# Substitutions at a nanobody interface with an Acetobacter HotDog protein

A surface built largely from β-strands poses a mixed chemical problem: greasy side chains need covering, while the backbone groups and charges beside them need partners if water is displaced. Here that surface belonged to a HotDog ACOT-type domain-containing protein from Acetobacter, and the binder was a nanobody. All structures and binding outcomes below were computed, and none was measured.

Target sequence: MQTAPVGDVTIRVIAMPENTNPAGDIFGGWIISQMDLAAGSVATQRARAKTVTIAMDAVSFHAPVAVGDELTVYTSIGKIGRTSLTINIEAWARPRRDPGLRLVTKGRFVFVAVDENNKPTPVPEQV

Starting nanobody: QVQLQESGGGLVQPGGSLRLSCAASGTNFKYLVLGWYRQAPGKERELVASITSTDITFYAESVEGRFTISRDNVKNTLYLQMNSLKPEDTAMYYCRDVFSLSWGQGTQVTVSS

Predicted starting complex, target first:
Amino acid sequence: MQTAPVGDVTIRVIAMPENTNPAGDIFGGWIISQMDLAAGSVATQRARAKTVTIAMDAVSFHAPVAVGDELTVYTSIGKIGRTSLTINIEAWARPRRDPGLRLVTKGRFVFVAVDENNKPTPVPEQV
Amino acid sequence: QVQLQESGGGLVQPGGSLRLSCAASGTNFKYLVLGWYRQAPGKERELVASITSTDITFYAESVEGRFTISRDNVKNTLYLQMNSLKPEDTAMYYCRDVFSLSWGQGTQVTVSS
């Protein structure tokens, strides 16, 4: 069982009632959207170009998020292809009054770098 | 909610071609980012090709130049044209909204002499 987050903090946000489904549970879709935003930010920064999400892969859900939990999204860069970037992502939750972290969701998001005409463009070498 | 159904698989000789289809039911097809994935025996599923709602395409290196992904937003159908097929392309092929967490039944492609 993984006991500590892997990657760099990219998003930190408090789960609020507006993020719930009609049953009052924090929406899995909202969690996925935070992960996509975080991964996209990292992918765009690394590519120094617009990137678009082309796949969401290896997603696993491990625990629910409650209203009031602090959701922290950790990212790390994985494989970089000619025009694509794979970003590894973990979402962790911390209850408001508890310092412990709980793994919520893991996944891999794949992005393609594109030019001003929305054509795939090479990911530059790291500077 | 969109439901997707794969078809068009079969047995084909090396060097041959197949066209896979993915028929959608429901609404919002034209707004989806769609992908074809495959899983060979004993291996994990892998992305083969993806197409955005604005027709930006991506291909895995192993299939680039041989496979073509396309979509028909009038017929609500996603396609994968597979040319110059190789034995290593043998797999169960799945179509999916790339943001979906569920998988369909898939369609089997077998490349052998």
């Amino acid at each position: 069982m993984q006991t500590a987050p892997v990657g760099d903090v990219t998003i930190r946000v408090i789960a609020m009632p507006e993020n719930t489904n009609p049953a009052g549970d924090i929406f899995g879709g909202w969690i996925i959207s935070q992960m996509d935003l975080a991964a996209g930010s990292v992918a765009t920064q690394r590519a120094r170009a617009k990137t678009v999400t082309i796949a969401m892969d290896a997603v696993s859900f491990h625990a629910p998020v409650a209203v009031g939990d602090e959701l922290t999204v950790y990212t790390s860069i994985g494989k970089i292809g000619r025009t694509s970037l794979t970003i590894n992502i973990e979402a962790w939750a911390r209850p408001r009054r508890d310092p412990g972290l709980r793994l919520v969701t893991k996944g891999r998001f794949v992005f393609v770098a594109v030019d001003e005409n929305n054509k795939p463009t090479p990911v530059p070498e790291q500077v | 909610q969109v439901q997707l159904q794969e078809s068009g698989g079969g047995l084909v000789q090396p060097g041959g071609s197949l066209r896979l289809s993915c028929a959608a039911s429901g609404t919002n097809f034209k707004y989806l980012v769609l992908g074809w994935y495959r899983q060979a025996p004993g291996k994990e599923r892998e992305l083969v090709a993806s197409i955005t709602s604005t027709d930006i395409t991506f291909y895995a290196e192993s299939v680039e130049g041989r496979f073509t992904i396309s979509r028909d937003n009038v017929k609500n159908t996603l396609y994968l044209q597979m040319n110059s097929l190789k034995p290593e392309d043998t797999a169960m092929y799945y179509c999916r909204d790339v943001f979906s967490l569920s998988w369909g039944q898939g369609t089997q492609v077998t490349v052998s002499s």

Numbering runs sequentially along each chain rather than following an antibody scheme. Residues belong to the binder unless identified as the target's. Each trial was made from, and compared with, the running best, initially the starting nanobody.

## Trial 1: Val33→Ile and Ser50→Arg

Val33 in CDR1 and Ser50 in CDR2 both lay against target Ile54, and Ser50 also hydrogen-bonded to its backbone. Once these substitutions were made, the binder was predicted to hold far more loosely, and they were dropped. No reliable binding arrangement emerged. A long, charged arginine may not have fitted the serine's space, though its effect was not isolated.

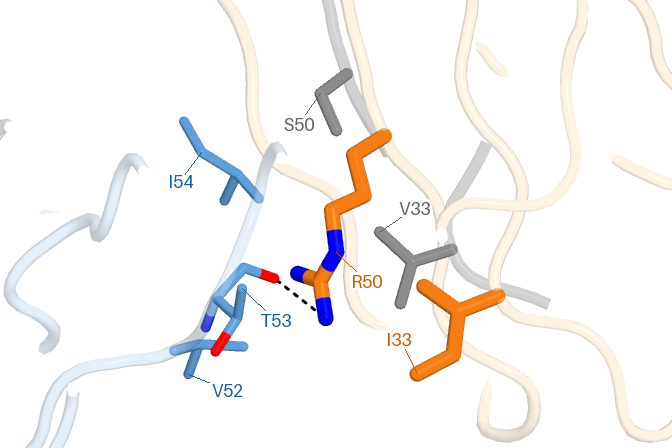
Ser50→Arg and Val33→Ile near target Val52, Thr53 and Ile54, with old side chains gray, new ones orange and target residues blue. Here and below, any dashes link polar atoms that lie close in one sampled model; the text goes by what most predictions agree on, which may be fewer bonds.

## Trial 2: Tyr31→Asp and Phe99→Gln

Tyr31 in CDR1 had no lasting target contact, while Phe99 in CDR3 rested on target Thr53 and Met56. The model indicated improved binding, and this variant became the running best.

Asp31 remained uninvolved, and Gln99 kept only target Met56. Framework Tyr37 gained packing and a hydrogen bond with target Asp57, while Leu47 left target Ala55 and Arg96 lost its hydrogen bond to the target Met56 backbone. This mixed exchange did not clearly explain the gain.

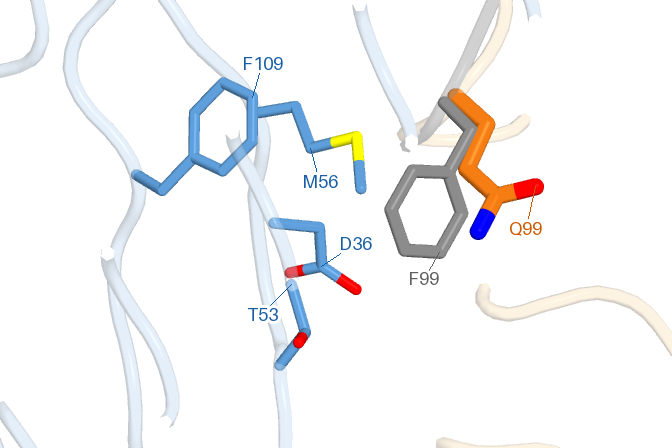
Phe99→Gln with target Asp36, Thr53, Met56 and Phe109.

## Trial 3: Leu32→Ser and Leu101→Phe

Leu32 in CDR1 made no consistent contact; Leu101 in CDR3 touched target Val59 and Phe61. The change seemed to help greatly in the prediction, and both substitutions joined the running best.

Phe101 covered target Ile32, Met56 and Val59, while Ser32 stayed out of the interface. Arg96 regained its backbone hydrogen bond, and Val98 reached target Met56 as Gln99 left it. The broad ring plausibly filled this hydrophobic patch better than leucine, although Ser32 could have contributed indirectly.

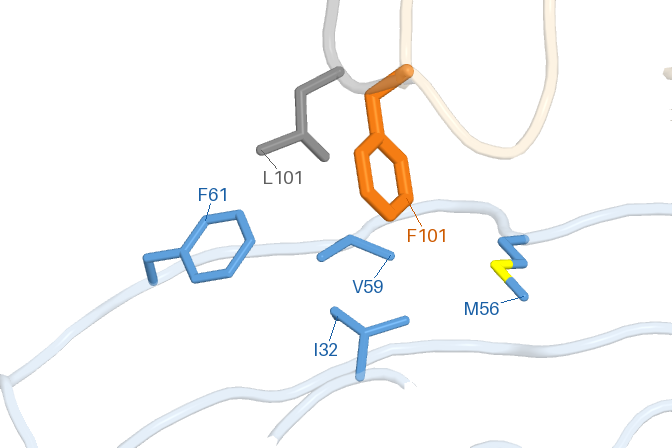
Leu101→Phe with target Ile32, Met56, Val59 and Phe61.

## Trial 4: Phe58→Val and Phe101→Met

Phe58 in CDR2 spanned target Ile54, Ser84 and Val112, and Phe101 covered target Ile32, Met56 and Val59. After the substitutions, predicted affinity was far lower, so neither was kept.

Val58 no longer reached target Ser84, and Met101 touched only target Val59 and Phe61. Two salt bridges also disappeared, from Glu64 to target Arg82 and from Arg96 to target Asp57. Removing both rings probably loosened the fit across the site.

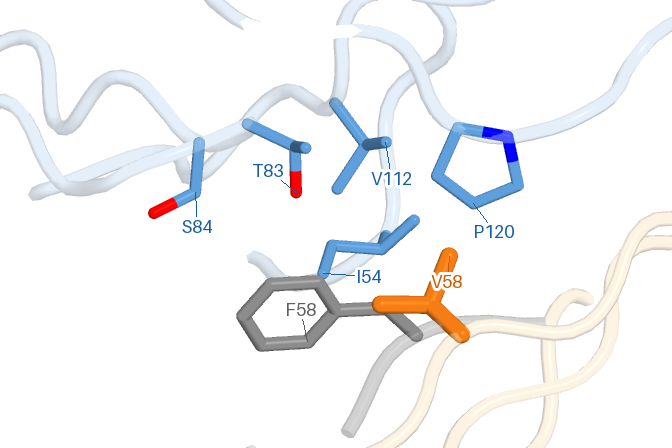
Phe58→Val with target Ile54, Thr83, Ser84, Val112 and Pro120.

## Trial 5: Ile56→Leu and Thr57→Val

In CDR2, Ile56 sat against target Val52 and Asn118, while Thr57 grazed target Pro120. In short, the prediction was much worse binding, and the running best stood.

Leu56 kept target Val52 but exchanged Asn118 for Val114 and Pro120; Val57 made no stable contact. The contacts did little to explain so large a drop. Altered branching at 56 or the missing hydroxyl at 57 may have disturbed the loop.

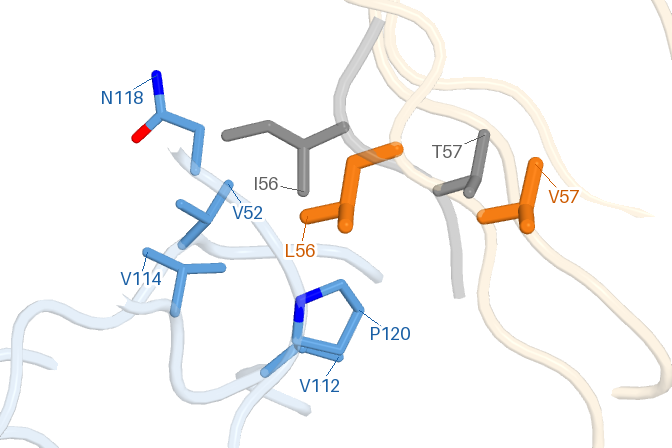
Ile56→Leu and Thr57→Val with target Val52, Val112, Val114, Asn118 and Pro120.

## Trial 6: Ser50→Pro and Thr57→Ile

Ser50 hydrogen-bonded to the backbone of target Ile54, and Thr57 just reached target Pro120. With these substitutions present, modelled binding appeared diminished, and they were set aside.

Pro50 still touched target Ile54, but without the hydrogen bond, and Phe58 lost target Val112. Ile57 remained marginal. Proline has no hydroxyl to offer the target strand, which was a plausible cost.

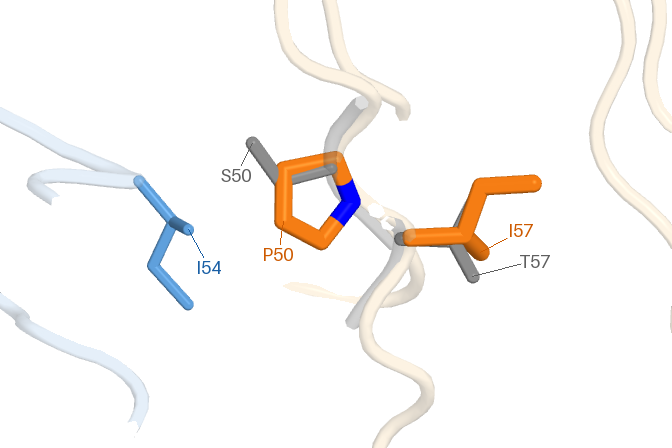
Ser50→Pro and Thr57→Ile with target Ile54.

## Trial 7: Thr52→Ser and Phe101→Met

Thr52 in CDR2 brushed target Val52, Thr53 and Ile54, while Phe101 occupied its hydrophobic patch. Once altered, the binder was expected to bind more loosely, leaving the running best unchanged.

Ser52 brushed only target Val52. Met101 contacted target Ile32, Val59 and Phe61, again missing Met56. A flexible chain may have filled the patch less well than a ring, though the lost threonine methyl could also have mattered.

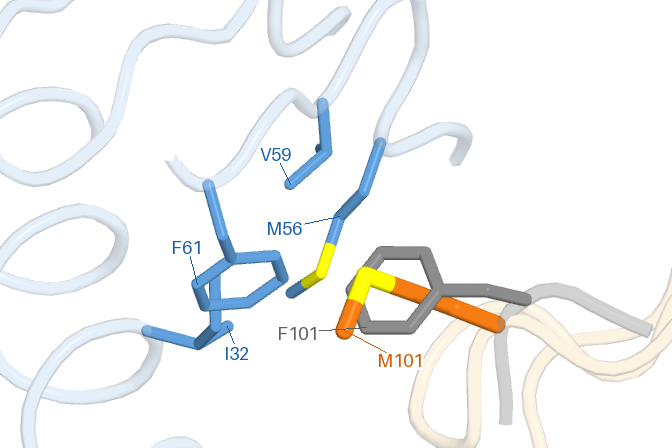
Phe101→Met with target Ile32, Met56, Val59 and Phe61.

## Trial 8: Ile56→Leu and Thr57→Leu

Ile56 contacted target Val52 and Asn118, with Thr57 at the fringe by target Pro120. The model returned severely impaired binding, and the pair was discarded.

Leu56 repeated its trial 5 contacts, and Leu57 only skimmed target Pro120. Both trials introduced Leu56 and removed the hydroxyl at 57, so the two possible causes remained entangled.

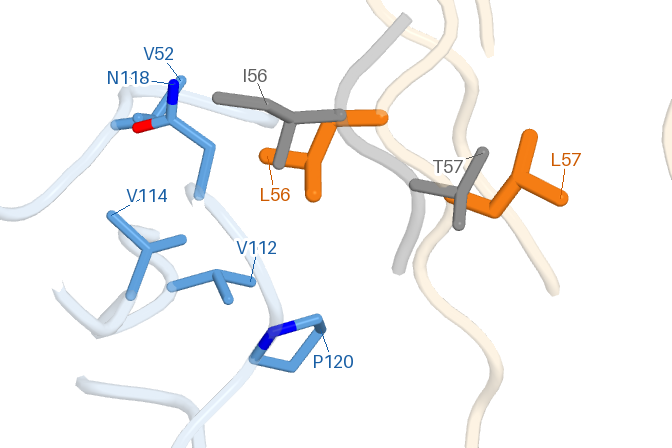
Ile56→Leu and Thr57→Leu with target Val52, Val112, Val114, Asn118 and Pro120.

## Trial 9: Phe58→Ile and Arg96→Asn

Phe58 lay across target Ile54, Ser84 and Val112. Arg96 in CDR3 bonded to the target's Met56 backbone and Asp57 carboxylate. The change seemed to hurt predicted binding badly and was not carried forward.

Ile58 retained only target Ile54, and Asn96 had no steady partner, probably being too short. The binder shifted: Tyr37 moved its hydrogen bond from target Asp57 to the Met56 backbone, and Ile56 lost both contacts. New packing by Leu47 and Thr52 apparently did not compensate.

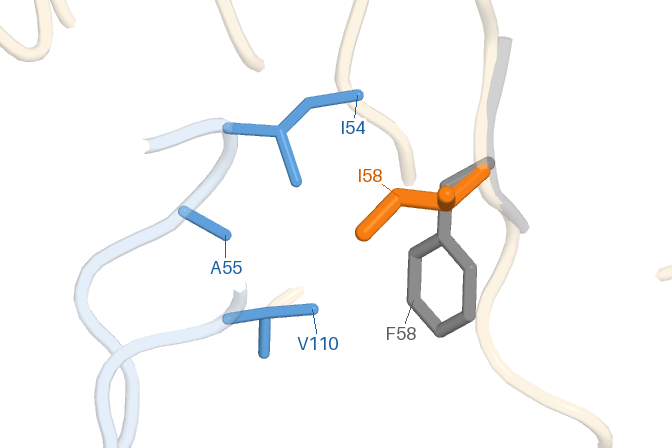
Phe58→Ile with target Ile54, Ala55 and Val110, the old binder overlaid on the new pose.

## Trial 10: Phe58→Thr and Phe101→His

The two phenylalanines covered separate patches, around target Ile54 and Met56 respectively. After their replacement, computed affinity was much lower, and the running best was retained. The model could not place the binder confidently. Both replacements were smaller and more polar, which likely suited these greasy surfaces poorly.

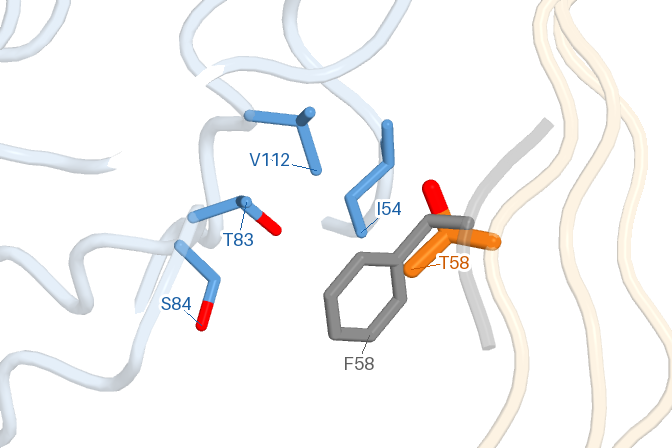
Phe58→Thr with target Ile54, Thr83, Ser84 and Val112.

## Trial 11: Phe58→Tyr and Arg96→Leu

Phe58 touched target Ile54, Ser84 and Val112, and Arg96 engaged target Met56 and Asp57. The forecast, briefly, was far worse binding, and neither substitution was adopted.

The binder moved much as in trial 9, with Tyr58 on target Ile54 and Val110 and Leu96 disengaged. Leucine can form neither of arginine's polar bonds, and the recurring shift suggested that Arg96 helped hold the binder in position.

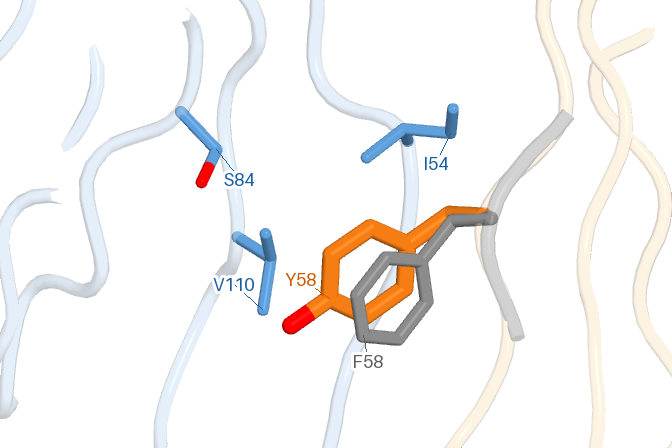
Phe58→Tyr with target Ile54, Ser84 and Val110, the old binder overlaid on the new pose.

## Trial 12: Arg96→Tyr and Val98→Trp

Arg96 supplied its hydrogen bond and salt bridge, while nearby Val98 nestled against target Ala55 and Met56. With both replaced, predicted binding appeared greatly diminished, and the variant was dropped. No dependable pose was found. The charge was gone, and two bulky rings may have crowded the target strand.

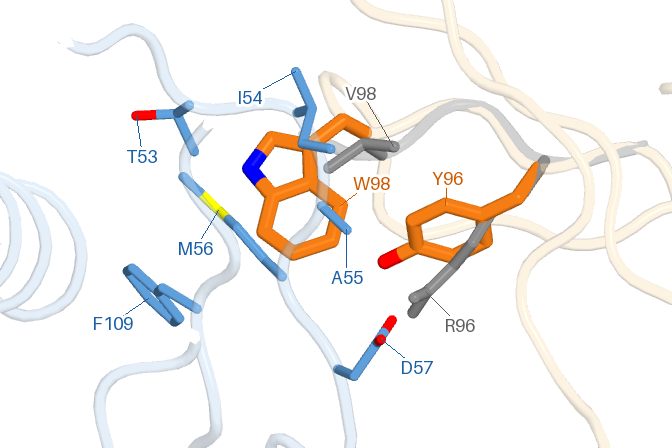
Val98→Trp and Arg96→Tyr with target Thr53 through Asp57 and Phe109, the variant overlaid on the earlier pose.

## Trial 13: Val33→Tyr and Phe58→Thr

Val33 and Phe58 both pressed on target Ile54, with Phe58 extending to target Ser84 and Val112. Once substituted, the binder was modelled as binding far more loosely, so the running best stayed. Its placement was again uncertain. Tyrosine may have overfilled one position while threonine underfilled the other.

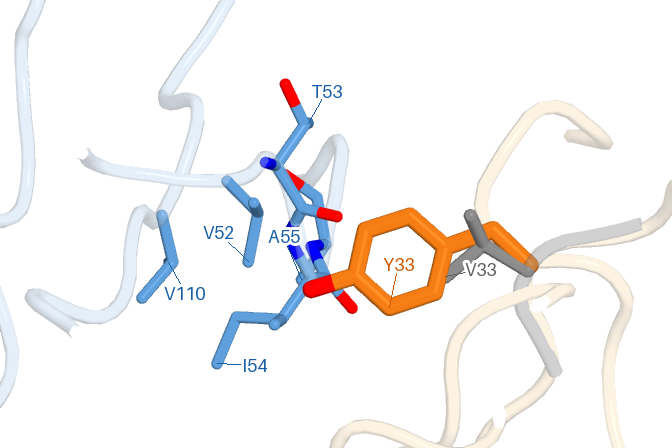
Val33→Tyr with target Val52 through Ala55 and Val110, the variant overlaid on the earlier pose.

## Trial 14: Val33→Ile and Phe58→Tyr

The original residues here shared target Ile54, and Phe58 also met target Ser84 and Val112. The model reported essentially unaltered binding, and the running best was not replaced.

Ile33 added target Thr53, and Tyr58 preserved all the phenylalanine's contacts. Both conservative substitutions seemed tolerated, pointing toward Arg50 in trial 1 and Leu96 in trial 11 as the likelier liabilities.

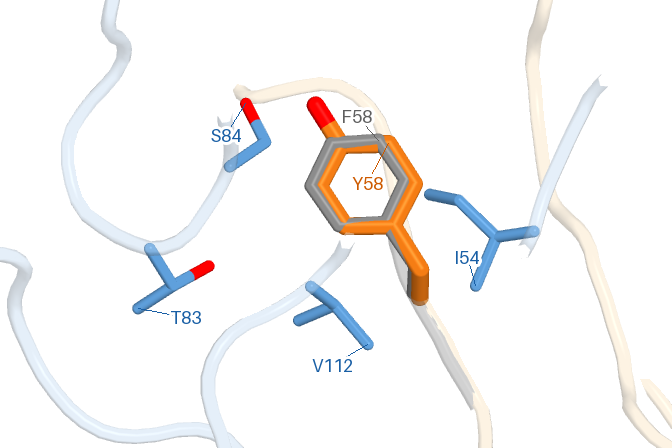
Phe58→Tyr with target Ile54, Thr83, Ser84 and Val112.

## Trial 15: Phe58→Met and Phe101→Ile

Phe58 covered target Ile54, Ser84 and Val112; Phe101 covered target Ile32, Met56 and Val59. The change seemed to hurt in the prediction and was not kept.

The binder shifted, placing Met58 on target Ile54 and Val110, and Ile101 on target Phe27, Gly28, Gly29 and Ile32. Ile56 lost its contacts and Tyr37 switched partners, as in trial 9. Since Arg96 was still present, the rings probably helped set the pose too.

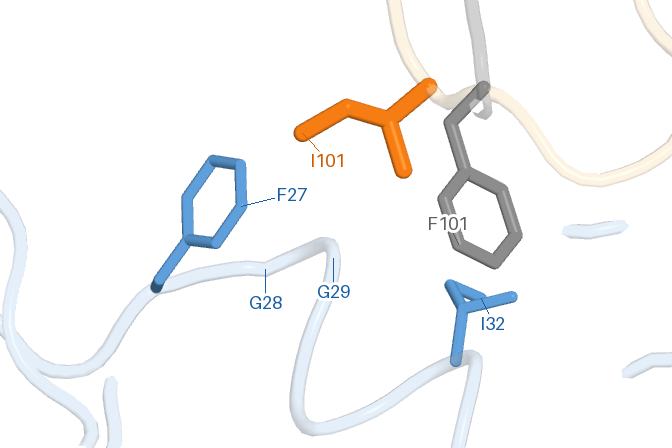
Phe101→Ile with target Phe27, Gly28, Gly29 and Ile32, the old binder overlaid on the new pose.

## Trial 16: Val33→Ile and Arg96→Gln

Val33 touched target Ile54, and Arg96 linked the target's Met56 backbone and Asp57. After these substitutions, expected affinity was lower, and they were left out.

Ile33 again added target Thr53. Gln96 kept the backbone hydrogen bond but not the salt bridge, which Arg45 took over. Tyr37 lost its hydrogen bond to target Asp57, Phe58 left target Val112, and Val98 left target Ala55. Given the earlier tolerance of Ile33, neutral glutamine was the likelier cause.

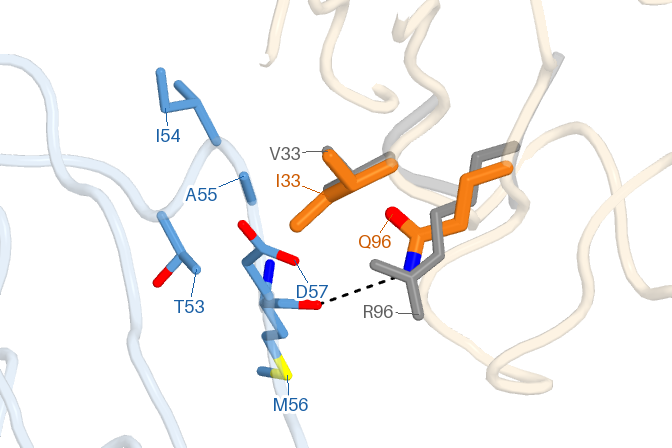
Val33→Ile and Arg96→Gln with target Thr53 through Asp57.

## What this target wants from a binder

The overall best design came from trial 3 and carried Tyr31→Asp, Leu32→Ser, Phe99→Gln and Leu101→Phe. It had a confidently modelled interface and far better predicted binding than the start.

Final nanobody: QVQLQESGGGLVQPGGSLRLSCAASGTNFKDSVLGWYRQAPGKERELVASITSTDITFYAESVEGRFTISRDNVKNTLYLQMNSLKPEDTAMYYCRDVQSFSWGQGTQVTVSS

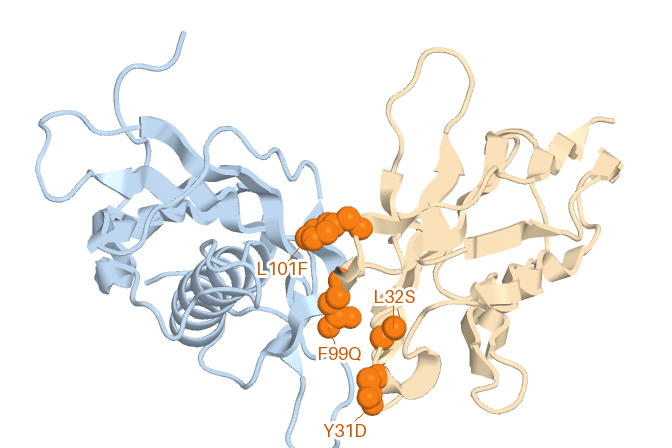
The final complex, with the target pale blue, the binder pale orange and side chains differing from the start as orange spheres.

The predictions favored two aromatic anchors: phenylalanine at 101 over target Ile32, Met56 and Val59, and phenylalanine or tyrosine at 58 over target Ile54, Ser84 and Val112. Compact hydrophobic residues completed the packing: valine or isoleucine at 33, Ile56 and Val98.

They also favored polar partners for the strand, with Ser50 at the target Ile54 backbone and Arg96 at the target's Met56 backbone and Asp57. Framework Tyr37 supported the contact with target Asp57, and Glu64 paired with target Arg82.

The predictions disfavored variants that removed either ring, the charge at 96 or the hydroxyl at 50, put large aromatics at 33 or 98, or combined Leu56 with a nonpolar residue at 57. Because every trial changed two residues, each single-position preference remains an inference.